Mutating a minibinder against a DUF4830 protein

The target is the DUF4830 domain-containing protein from Anaerotruncus colihominis.

Target sequence: MKRNTWLKPVALLVIIFALFQSGKTRRQDFYIRIYQMQDGVRGALVKSVEGPLRKADDYAPQINELAGILAPSEAYGGVLDPSGALYEITIGPVDKDKNELIYFVYFQDGRILLRIENSASGTPLYQVAARPPEAFLTYIDS

Starting binder sequence: MEEEDSDTLYRYEALAFVKNEDGDYDLTEVTFDSSDPDPFYAAEDLSDDVIPLAYLQPPKPLN

Here is the predicted structure of the unmutated complex.
């Protein structure tokens, strides 16, 4: 049994569990809202997207693309204050006012720095994204 | 200049929206493996009901 050593089943087991959880609702749209920040305060809305999650509907190419652009290359050892952020991103399920994900976006030294929170957590993550600021700017201008 | 990167598995840890038994999505920590070193494409290995968004750390190659 174990001689097969298919450790890939660990991710498969997570997926199977999630599929059992999904039997009640076919579609949930998610929003992406990106705001310019002005002195730690939310300013103009520069991108607003709603989209489905399913791969068959090209599931959230907007959400998946954004998550890939913001994926980390390393942890950031400093502290990032929201007052210095250039953008704020909120992602969450449409019409379900709970559990949104929040990013604060900073450009420094040709890199994207991120402060990441969820709306229920008080512990932010600080990261350096793998992709350059150009990728994010292209995304919001599309 | 070899590209046998596809034989390496990377361990990902992320906050993801995962569909619960009521059909709602909860932010949940997930762990998954993928042969893709790029998180953008690694998410393609998951079901449609799991959306990894905030990676908790850079993916680590499994030894």
């Amino acid at each position: 049994m174990k001689r097969n050593t298919w450790l890939k089943p660990v991710a498969l087991l997570v997926i199977i569990f999630a599929l059992f959880q999904s039997g009640k609702t076919r579609r949930q749209d998610f929003y992406i809202r990106i705001y310019q920040m002005q002195d730690g305060v939310r300013g103009a809305l520069v991108k607003s997207v709603e989209g489905p999650l399913r791969k068959a509907d090209d599931y959230a190419p907007q959400i998946n693309e954004l998550a890939g652009i913001l994926a980390p290359s390393e942890a950031y050892g400093g502290v990032l204050d929201p007052s210095g952020a250039l953008y704020e991103i909120t992602i969450g399920p449409v019409d379900k006012d709970k559990n949104e994900l929040i990013y604060f976006v900073y450009f420094q030294d040709g890199r994207i720095l991120l402060r990441i929170e969820n709306s229920a957590s008080g512990t932010p993550l600080y990261q350096v994204a793998a992709r350059p600021p150009e990728a994010f700017l292209t995304y919001i201008d599309s | 200049m070899e590209e046998e990167d596809s034989d390496t598995l990377y361990r990902y840890e992320a906050l993801a929206f995962v569909k619960n038994e009521d059909g709602d999505y909860d932010l949940t920590e997930v762990t998954f493996d993928s042969s893709d070193p790029d998180p953008f494409y690694a998410a393609e290995d998951l079901s449609d009901d799991v959306i990894p968004l905030a990676y908790l750390q850079p993916p680590k190659p499994l030894n």

Every structure and effect described here comes from computer prediction, and none has been checked by experiment.

The first trial mutates the starting binder, our initial template, with Asp38Gly, and the predicted effect is neutral. Asp38 sits in a binder loop and forms a salt bridge with the target's Arg131. Glycine keeps no steady contact, and the binder shifts on the target. The salt bridge therefore seems dispensable, but removing it gains nothing and the template stays.

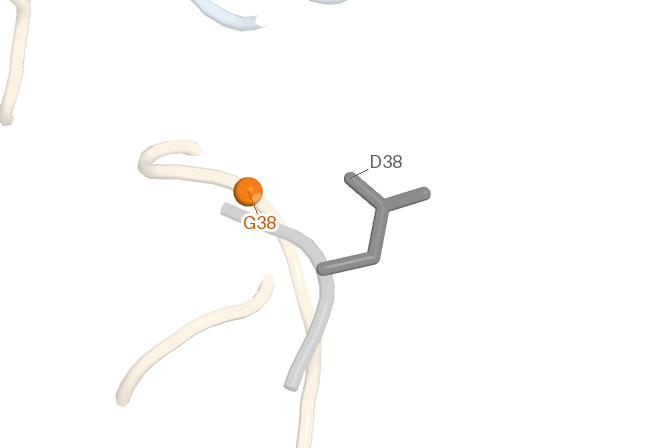
Asp38Gly, with no target residue near enough to draw; close-ups show old side chains in gray, new ones in orange and target residues in blue. Dashes in these pictures mark polar contacts in a single prediction; a bond that most other predictions lack is treated as absent in the text.

Trial 2 pairs Glu44Asp with Asp48Ser and ranks far worse. In the template, both loop residues hydrogen bond with the target's Lys55, Glu44 through its own backbone, and Asp48 also lies against target Arg54. The variant has no reliable placement on the target. Losing an acid beside two basic residues may hurt, though either mutation could be responsible.

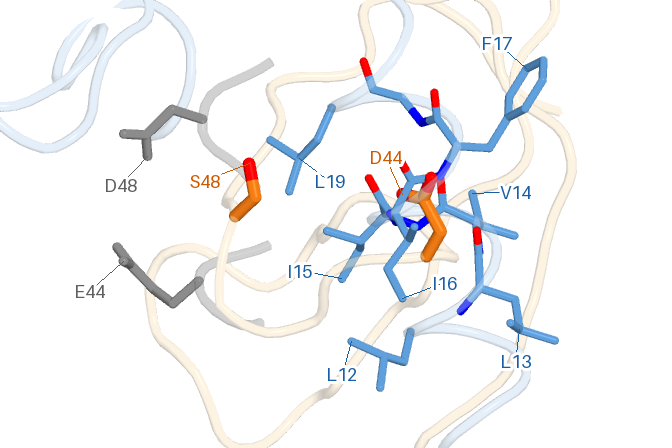
Glu44Asp and Asp48Ser overlaid on the template's pose, with target residues Leu12 through Leu19.

Trial 3, Phe17Trp, has a strongly negative predicted effect. Phe17, on the binder's first strand, nestles among the target's Phe30, Ile91, Gly92, Pro93 and Asn99. Tryptophan would preserve the aromatic character, yet the binder no longer settles convincingly. The larger double ring is probably too much for this partly hydrophobic patch.

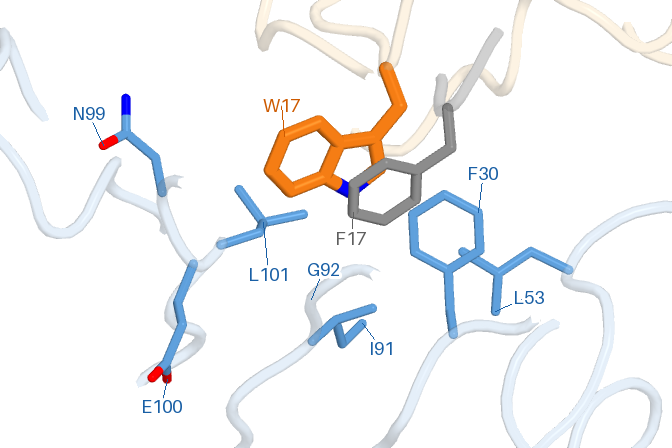
Phe17Trp with target Phe30, Leu53, Ile91, Gly92 and Asn99 through Leu101.

With Glu21Leu and Gly23Lys, trial 4 ranks far worse. Neither binder position has a lasting target contact in the template, and the variant's placement is uncertain, so contacts offer no explanation. Gly23 lies at the start of the second strand, where a turn might need glycine's flexibility.

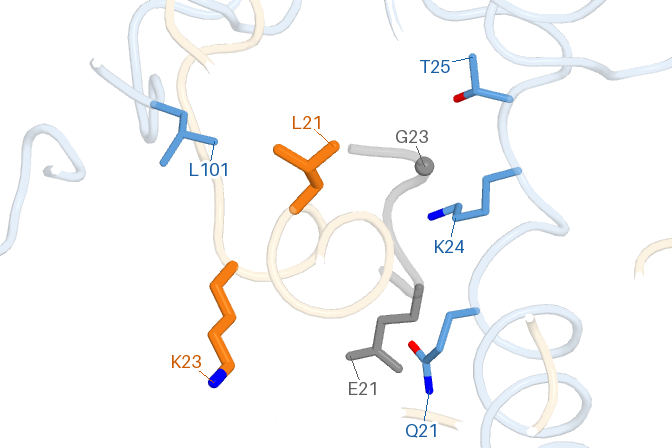
Glu21Leu and Gly23Lys overlaid on the template's pose, with target Gln21, Lys24, Thr25 and Leu101.

Trial 5 combines Asp38Tyr and Leu53Ile, and the predicted effect is negative. The binder's Leu53, on its third strand, presses against target Ile91 and Leu101 while its backbone hydrogen bonds to Tyr103. No dependable complex emerges for the variant. Since the Asp38 salt bridge was expendable in trial 1, I would suspect either tyrosine's bulk or isoleucine's branching close to the backbone.

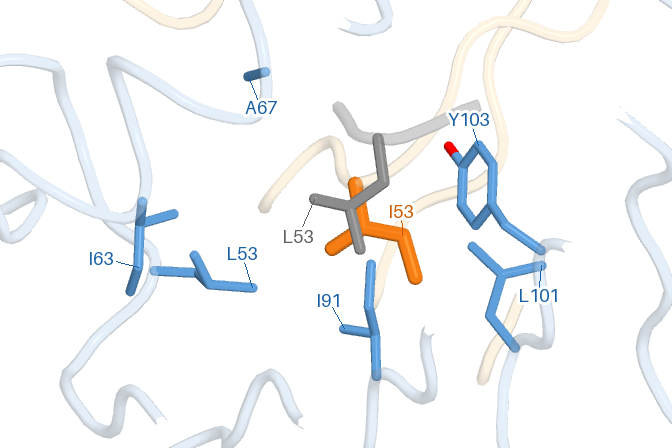
Leu53Ile with the target's Leu53, Ile63, Ala67, Ile91, Leu101 and Tyr103.

Gly23Lys together with Phe32Tyr, in trial 6, ranks far worse. Both positions are on the binder's second strand, without stable target contacts, and the variant cannot be placed with confidence. Two large drops now share Gly23Lys, which casts suspicion on it, although it has not been tried alone.

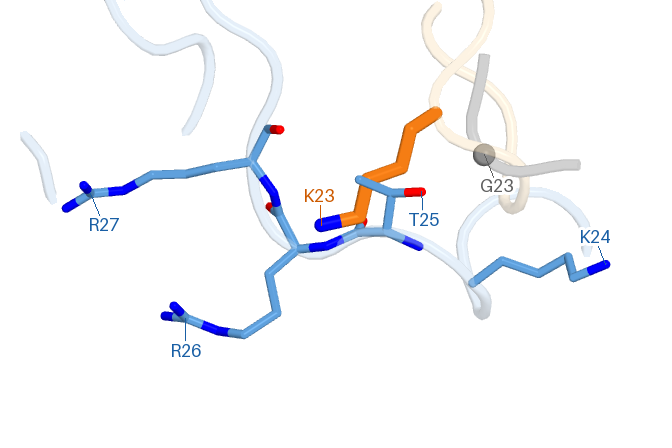
Gly23Lys overlaid on the template's pose, with target Lys24, Thr25, Arg26 and Arg27.

For Phe40Trp, trial 7, the predicted effect is strongly negative. The binder's Phe40 reaches from a loop onto Asn64 and Glu65 in a target helix, and with tryptophan the docking becomes uncertain. These polar neighbours offer little to a big hydrophobic ring, and the extra bulk may crowd the helix.

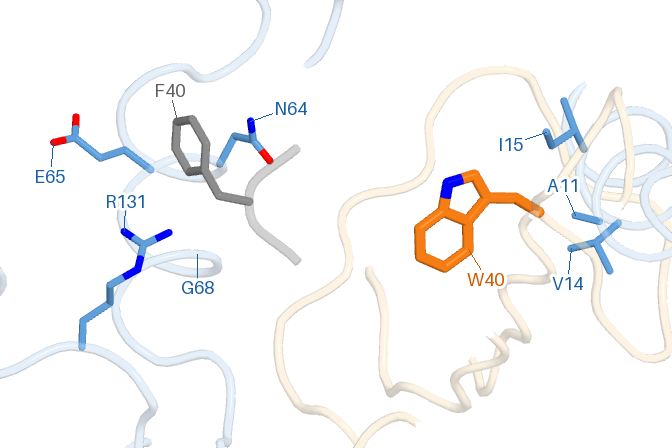
Phe40Trp overlaid on the template's pose, with target residues including Asn64, Glu65, Gly68 and Arg131.

Trial 8 makes Phe32Tyr and Val50Ala, and it ranks worse. Neither strand residue consistently touches the target in the template, and the variant finds no clear position. The cause could lie within the binder, as alanine favors strands less than valine and tyrosine adds a polar group.

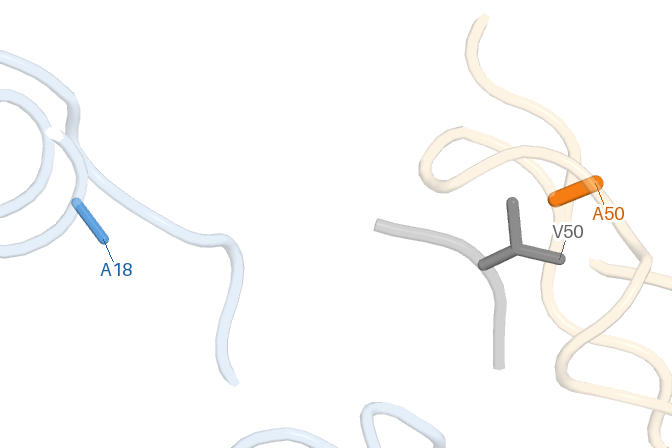
Val50Ala with target Ala18.

Tyr55Asn gives a negative predicted effect in trial 9. On the binder's third strand, Tyr55 rests against target Pro72 and makes a backbone hydrogen bond to Gln127. Asparagine could in principle keep that bond, but the modelled complex is unreliable. The missing ring is a plausible cause, since aromatic faces stack well on proline.

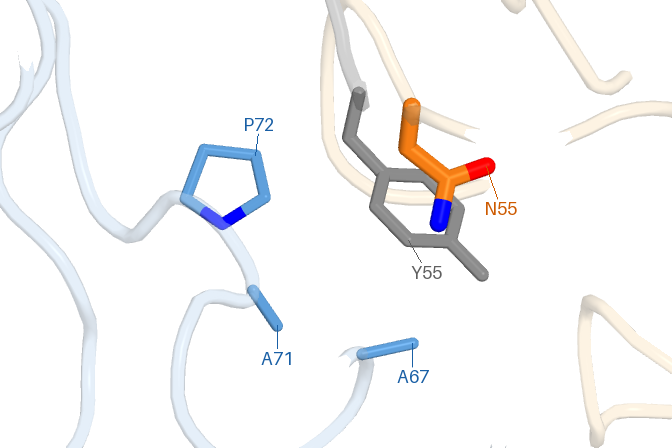
Tyr55Asn with target Ala67, Ala71 and Pro72.

Trial 10, Asp26Asn, ranks worse. This residue on the binder's second strand only grazes target Asn99, and the variant has no trustworthy placement. The mutation keeps the size and removes the charge, so the acid may matter, though so faint a contact cannot explain the drop.

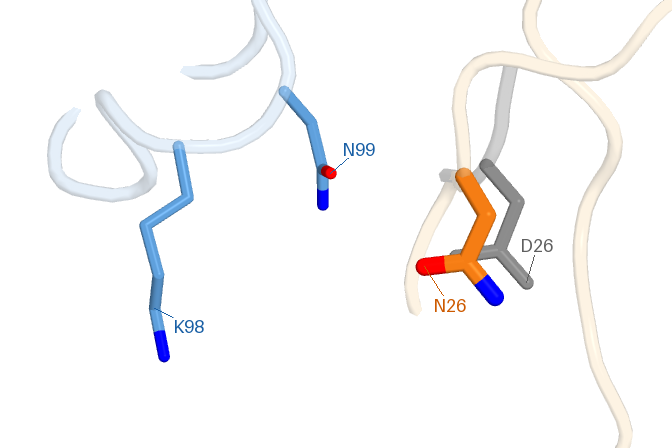
Asp26Asn with target Lys98 and Asn99.

In trial 11, Phe17Asn and Ala43Ser have a negative predicted effect. The binder's Ala43 merely brushes target Lys55 and Asn64, whereas Phe17 covers the patch around Ile91 and Pro93. The variant's docking is unresolved. A polar amide on that nonpolar surface is the likelier problem, but the pair is not separated.

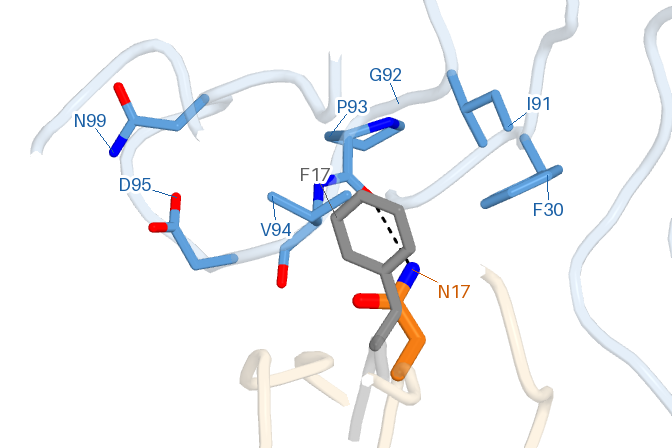
Phe17Asn with target residues including Phe30, Ile91, Gly92, Pro93 and Asn99.

Val18Ile, trial 12, ranks worse. Val18 is on the binder's first strand and has no regular partner on the target. One added carbon is enough to leave the placement in doubt, for reasons the contacts do not reveal.

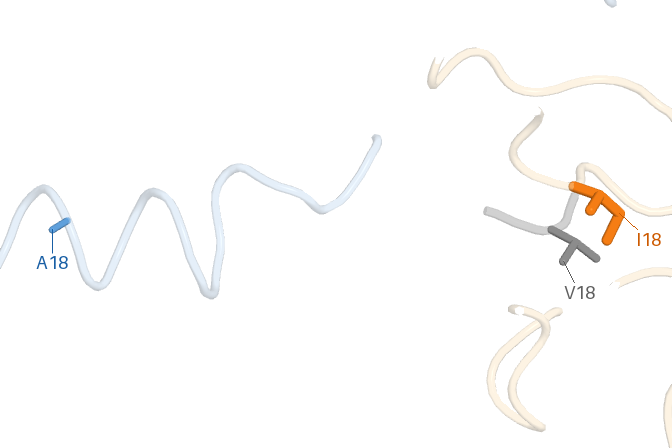
Val18Ile with target Ala18.

Trial 13 is Phe40Ala, and it ranks far better. Where phenylalanine leaned on target Asn64 and Glu65, alanine only skims Asn64 and Gly68. The binder shifts: its Leu15 reaches target Asn118 and its Tyr55 reaches Ala67, while its Phe17 leaves Ile91, Gly92 and Pro93. Taken with the tryptophan result, this suggests that a large ring at position 40 keeps the binder from seating well against the helix. This variant becomes the template.

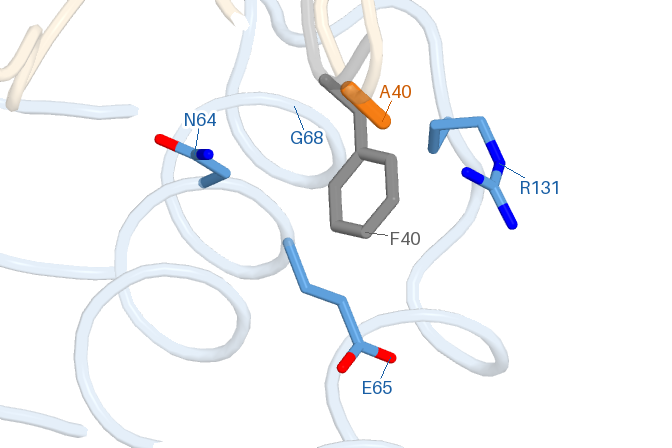
Phe40Ala with target Asn64, Glu65, Gly68 and Arg131.

Trial 14 adds Leu53Phe and Pro58Gly to the new template, with a strongly negative predicted effect. The binder's Leu53 touches target Ile63, Ile91 and Leu101; phenylalanine keeps the first two but loses Leu101 and the backbone hydrogen bond to Tyr103. In the following loop, Pro58 sits on target Pro72 and Ser73, while glycine hardly reaches Pro72. The binder moves, and its Asp48 loses target Lys55. An oversized ring may push the strand away, or glycine may loosen the loop, or both.

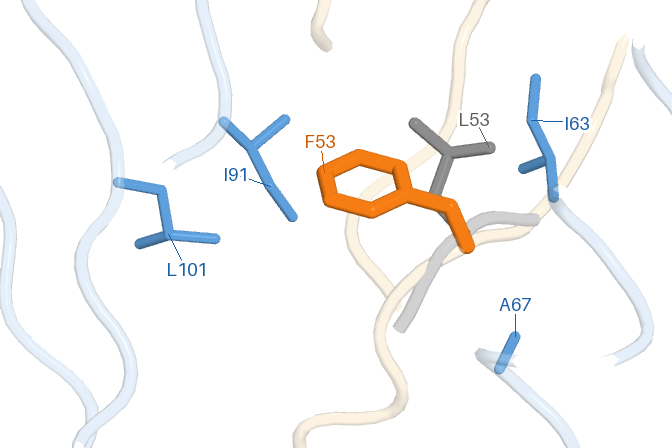
Leu53Phe, with the template overlaid on the new pose, and target Ile63, Ala67, Ile91 and Leu101.

Ala40Ser with Ser47Asp, trial 15, ranks about level with the template. Serine at 40 trades alanine's light helix contacts for a hydrogen bond to target Arg131, and position 47 stays at the fringe of target Lys55. The binder's Tyr25 also gains a hydrogen bond to the backbone of target Leu53. Another small residue seems acceptable at 40, but the added bonds bring no net gain, so neither mutation is kept.

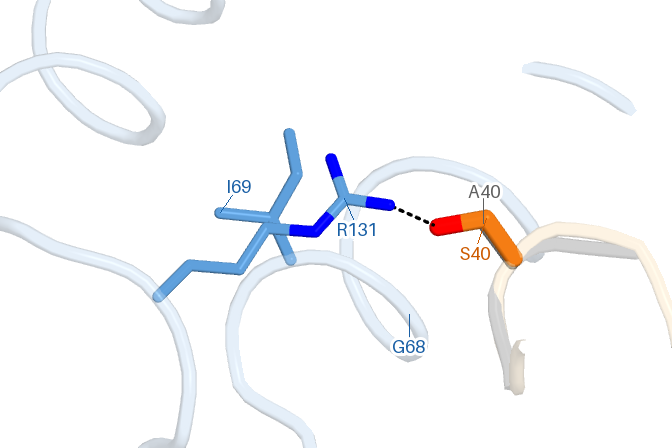
Ala40Ser, with the template overlaid on the new pose, and target Gly68, Ile69 and Arg131.

Trial 16 brings in Phe17Leu and Gln57Asn, and the predicted effect is positive. In the template, Phe17 lies against the target's Phe30, Leu53 and Glu100; leucine instead contacts Pro93. Position 57 remains marginal to target Pro72 and Gln127. As the binder shifts, its Leu15 moves from target Asn118 to Leu101, Tyr25 meets Gln28 and Leu27 meets Asn99, while Glu44's hydrogen bond and Asp48's packing with target Lys55 are lost. A smaller side chain that is still hydrophobic may let the strands fit better, though Gln57Asn could contribute. Both mutations enter the template.

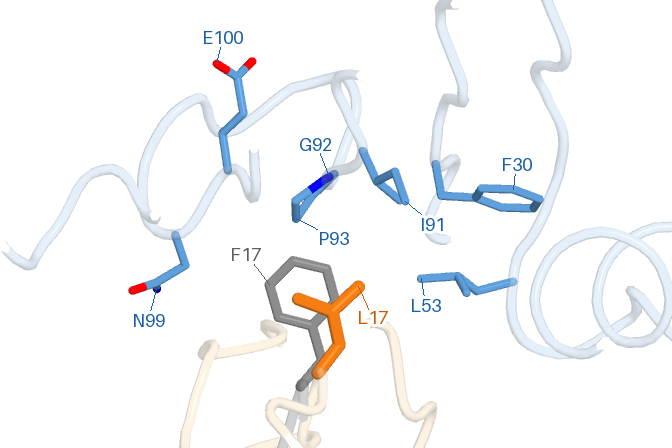
Phe17Leu with target residues including Phe30, Leu53, Ile91, Pro93 and Glu100.

Trial 17, Asp26Tyr, ranks far worse. The binder's Asp26 has only a glancing contact with target Asn99. Tyrosine lies against target Ser22, Gly23 and Thr25 and hydrogen bonds to the Gly23 backbone, but with the whole binder docked differently. As asparagine also ranked worse here, the acid may help favor the template's orientation.

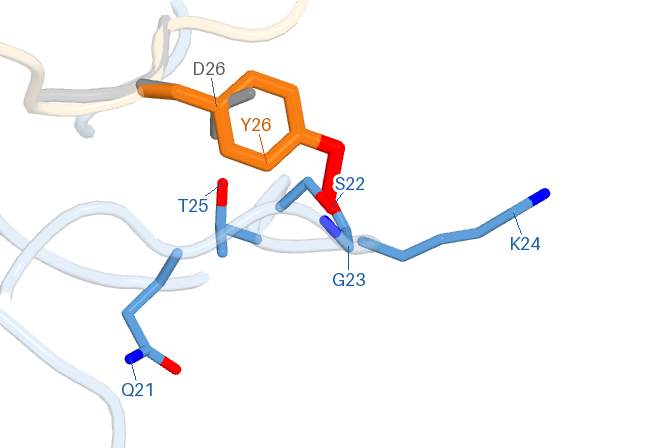
Asp26Tyr, with the template overlaid on the new pose, and target Gln21 through Thr25.

The best design is the one from trial 16, carrying Phe17Leu, Phe40Ala and Gln57Asn. It ranks far better than the starting binder, and its interface is predicted with confidence.

Final binder sequence: MEEEDSDTLYRYEALALVKNEDGDYDLTEVTFDSSDPDPAYAAEDLSDDVIPLAYLNPPKPLN

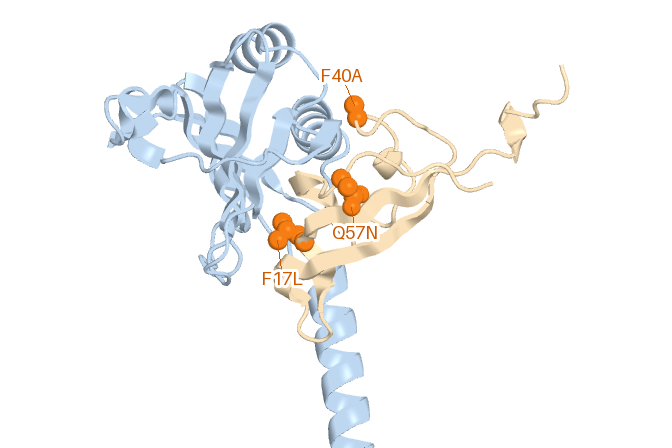
The final complex, with the target in pale blue, the binder in pale orange and the mutated side chains as orange spheres.

Against this target, the predictions favor modestly sized hydrophobic side chains on the binder's strands. Leu15, Leu27, Leu53 and Ala54 gather around target Leu101, Ile51 covers the target's Leu53 and Ile63, and Leu17 meets Pro93. The binder's backbone at 53, 55 and 56 hydrogen bonds to target Tyr103 and Gln127. Tyr55 and Pro39 lie by target Ala71, and Pro58 by Ser73. At the edge, binder Asp24 forms a salt bridge with target Arg26, and Lys19 hydrogen bonds to the backbone of target Gly23.

The clearest preference is for a small residue at binder position 40, facing the target helix. The predictions also favor keeping tyrosine at 55, aspartate at 26 and valine at 18, and avoiding tryptophan at 17 and 40. Leu53 and Gly23 of the binder look worth preserving too, though that evidence comes only from paired mutations. Polar contacts with target Arg131 appear optional, and a residue with little target contact is not necessarily safe to change.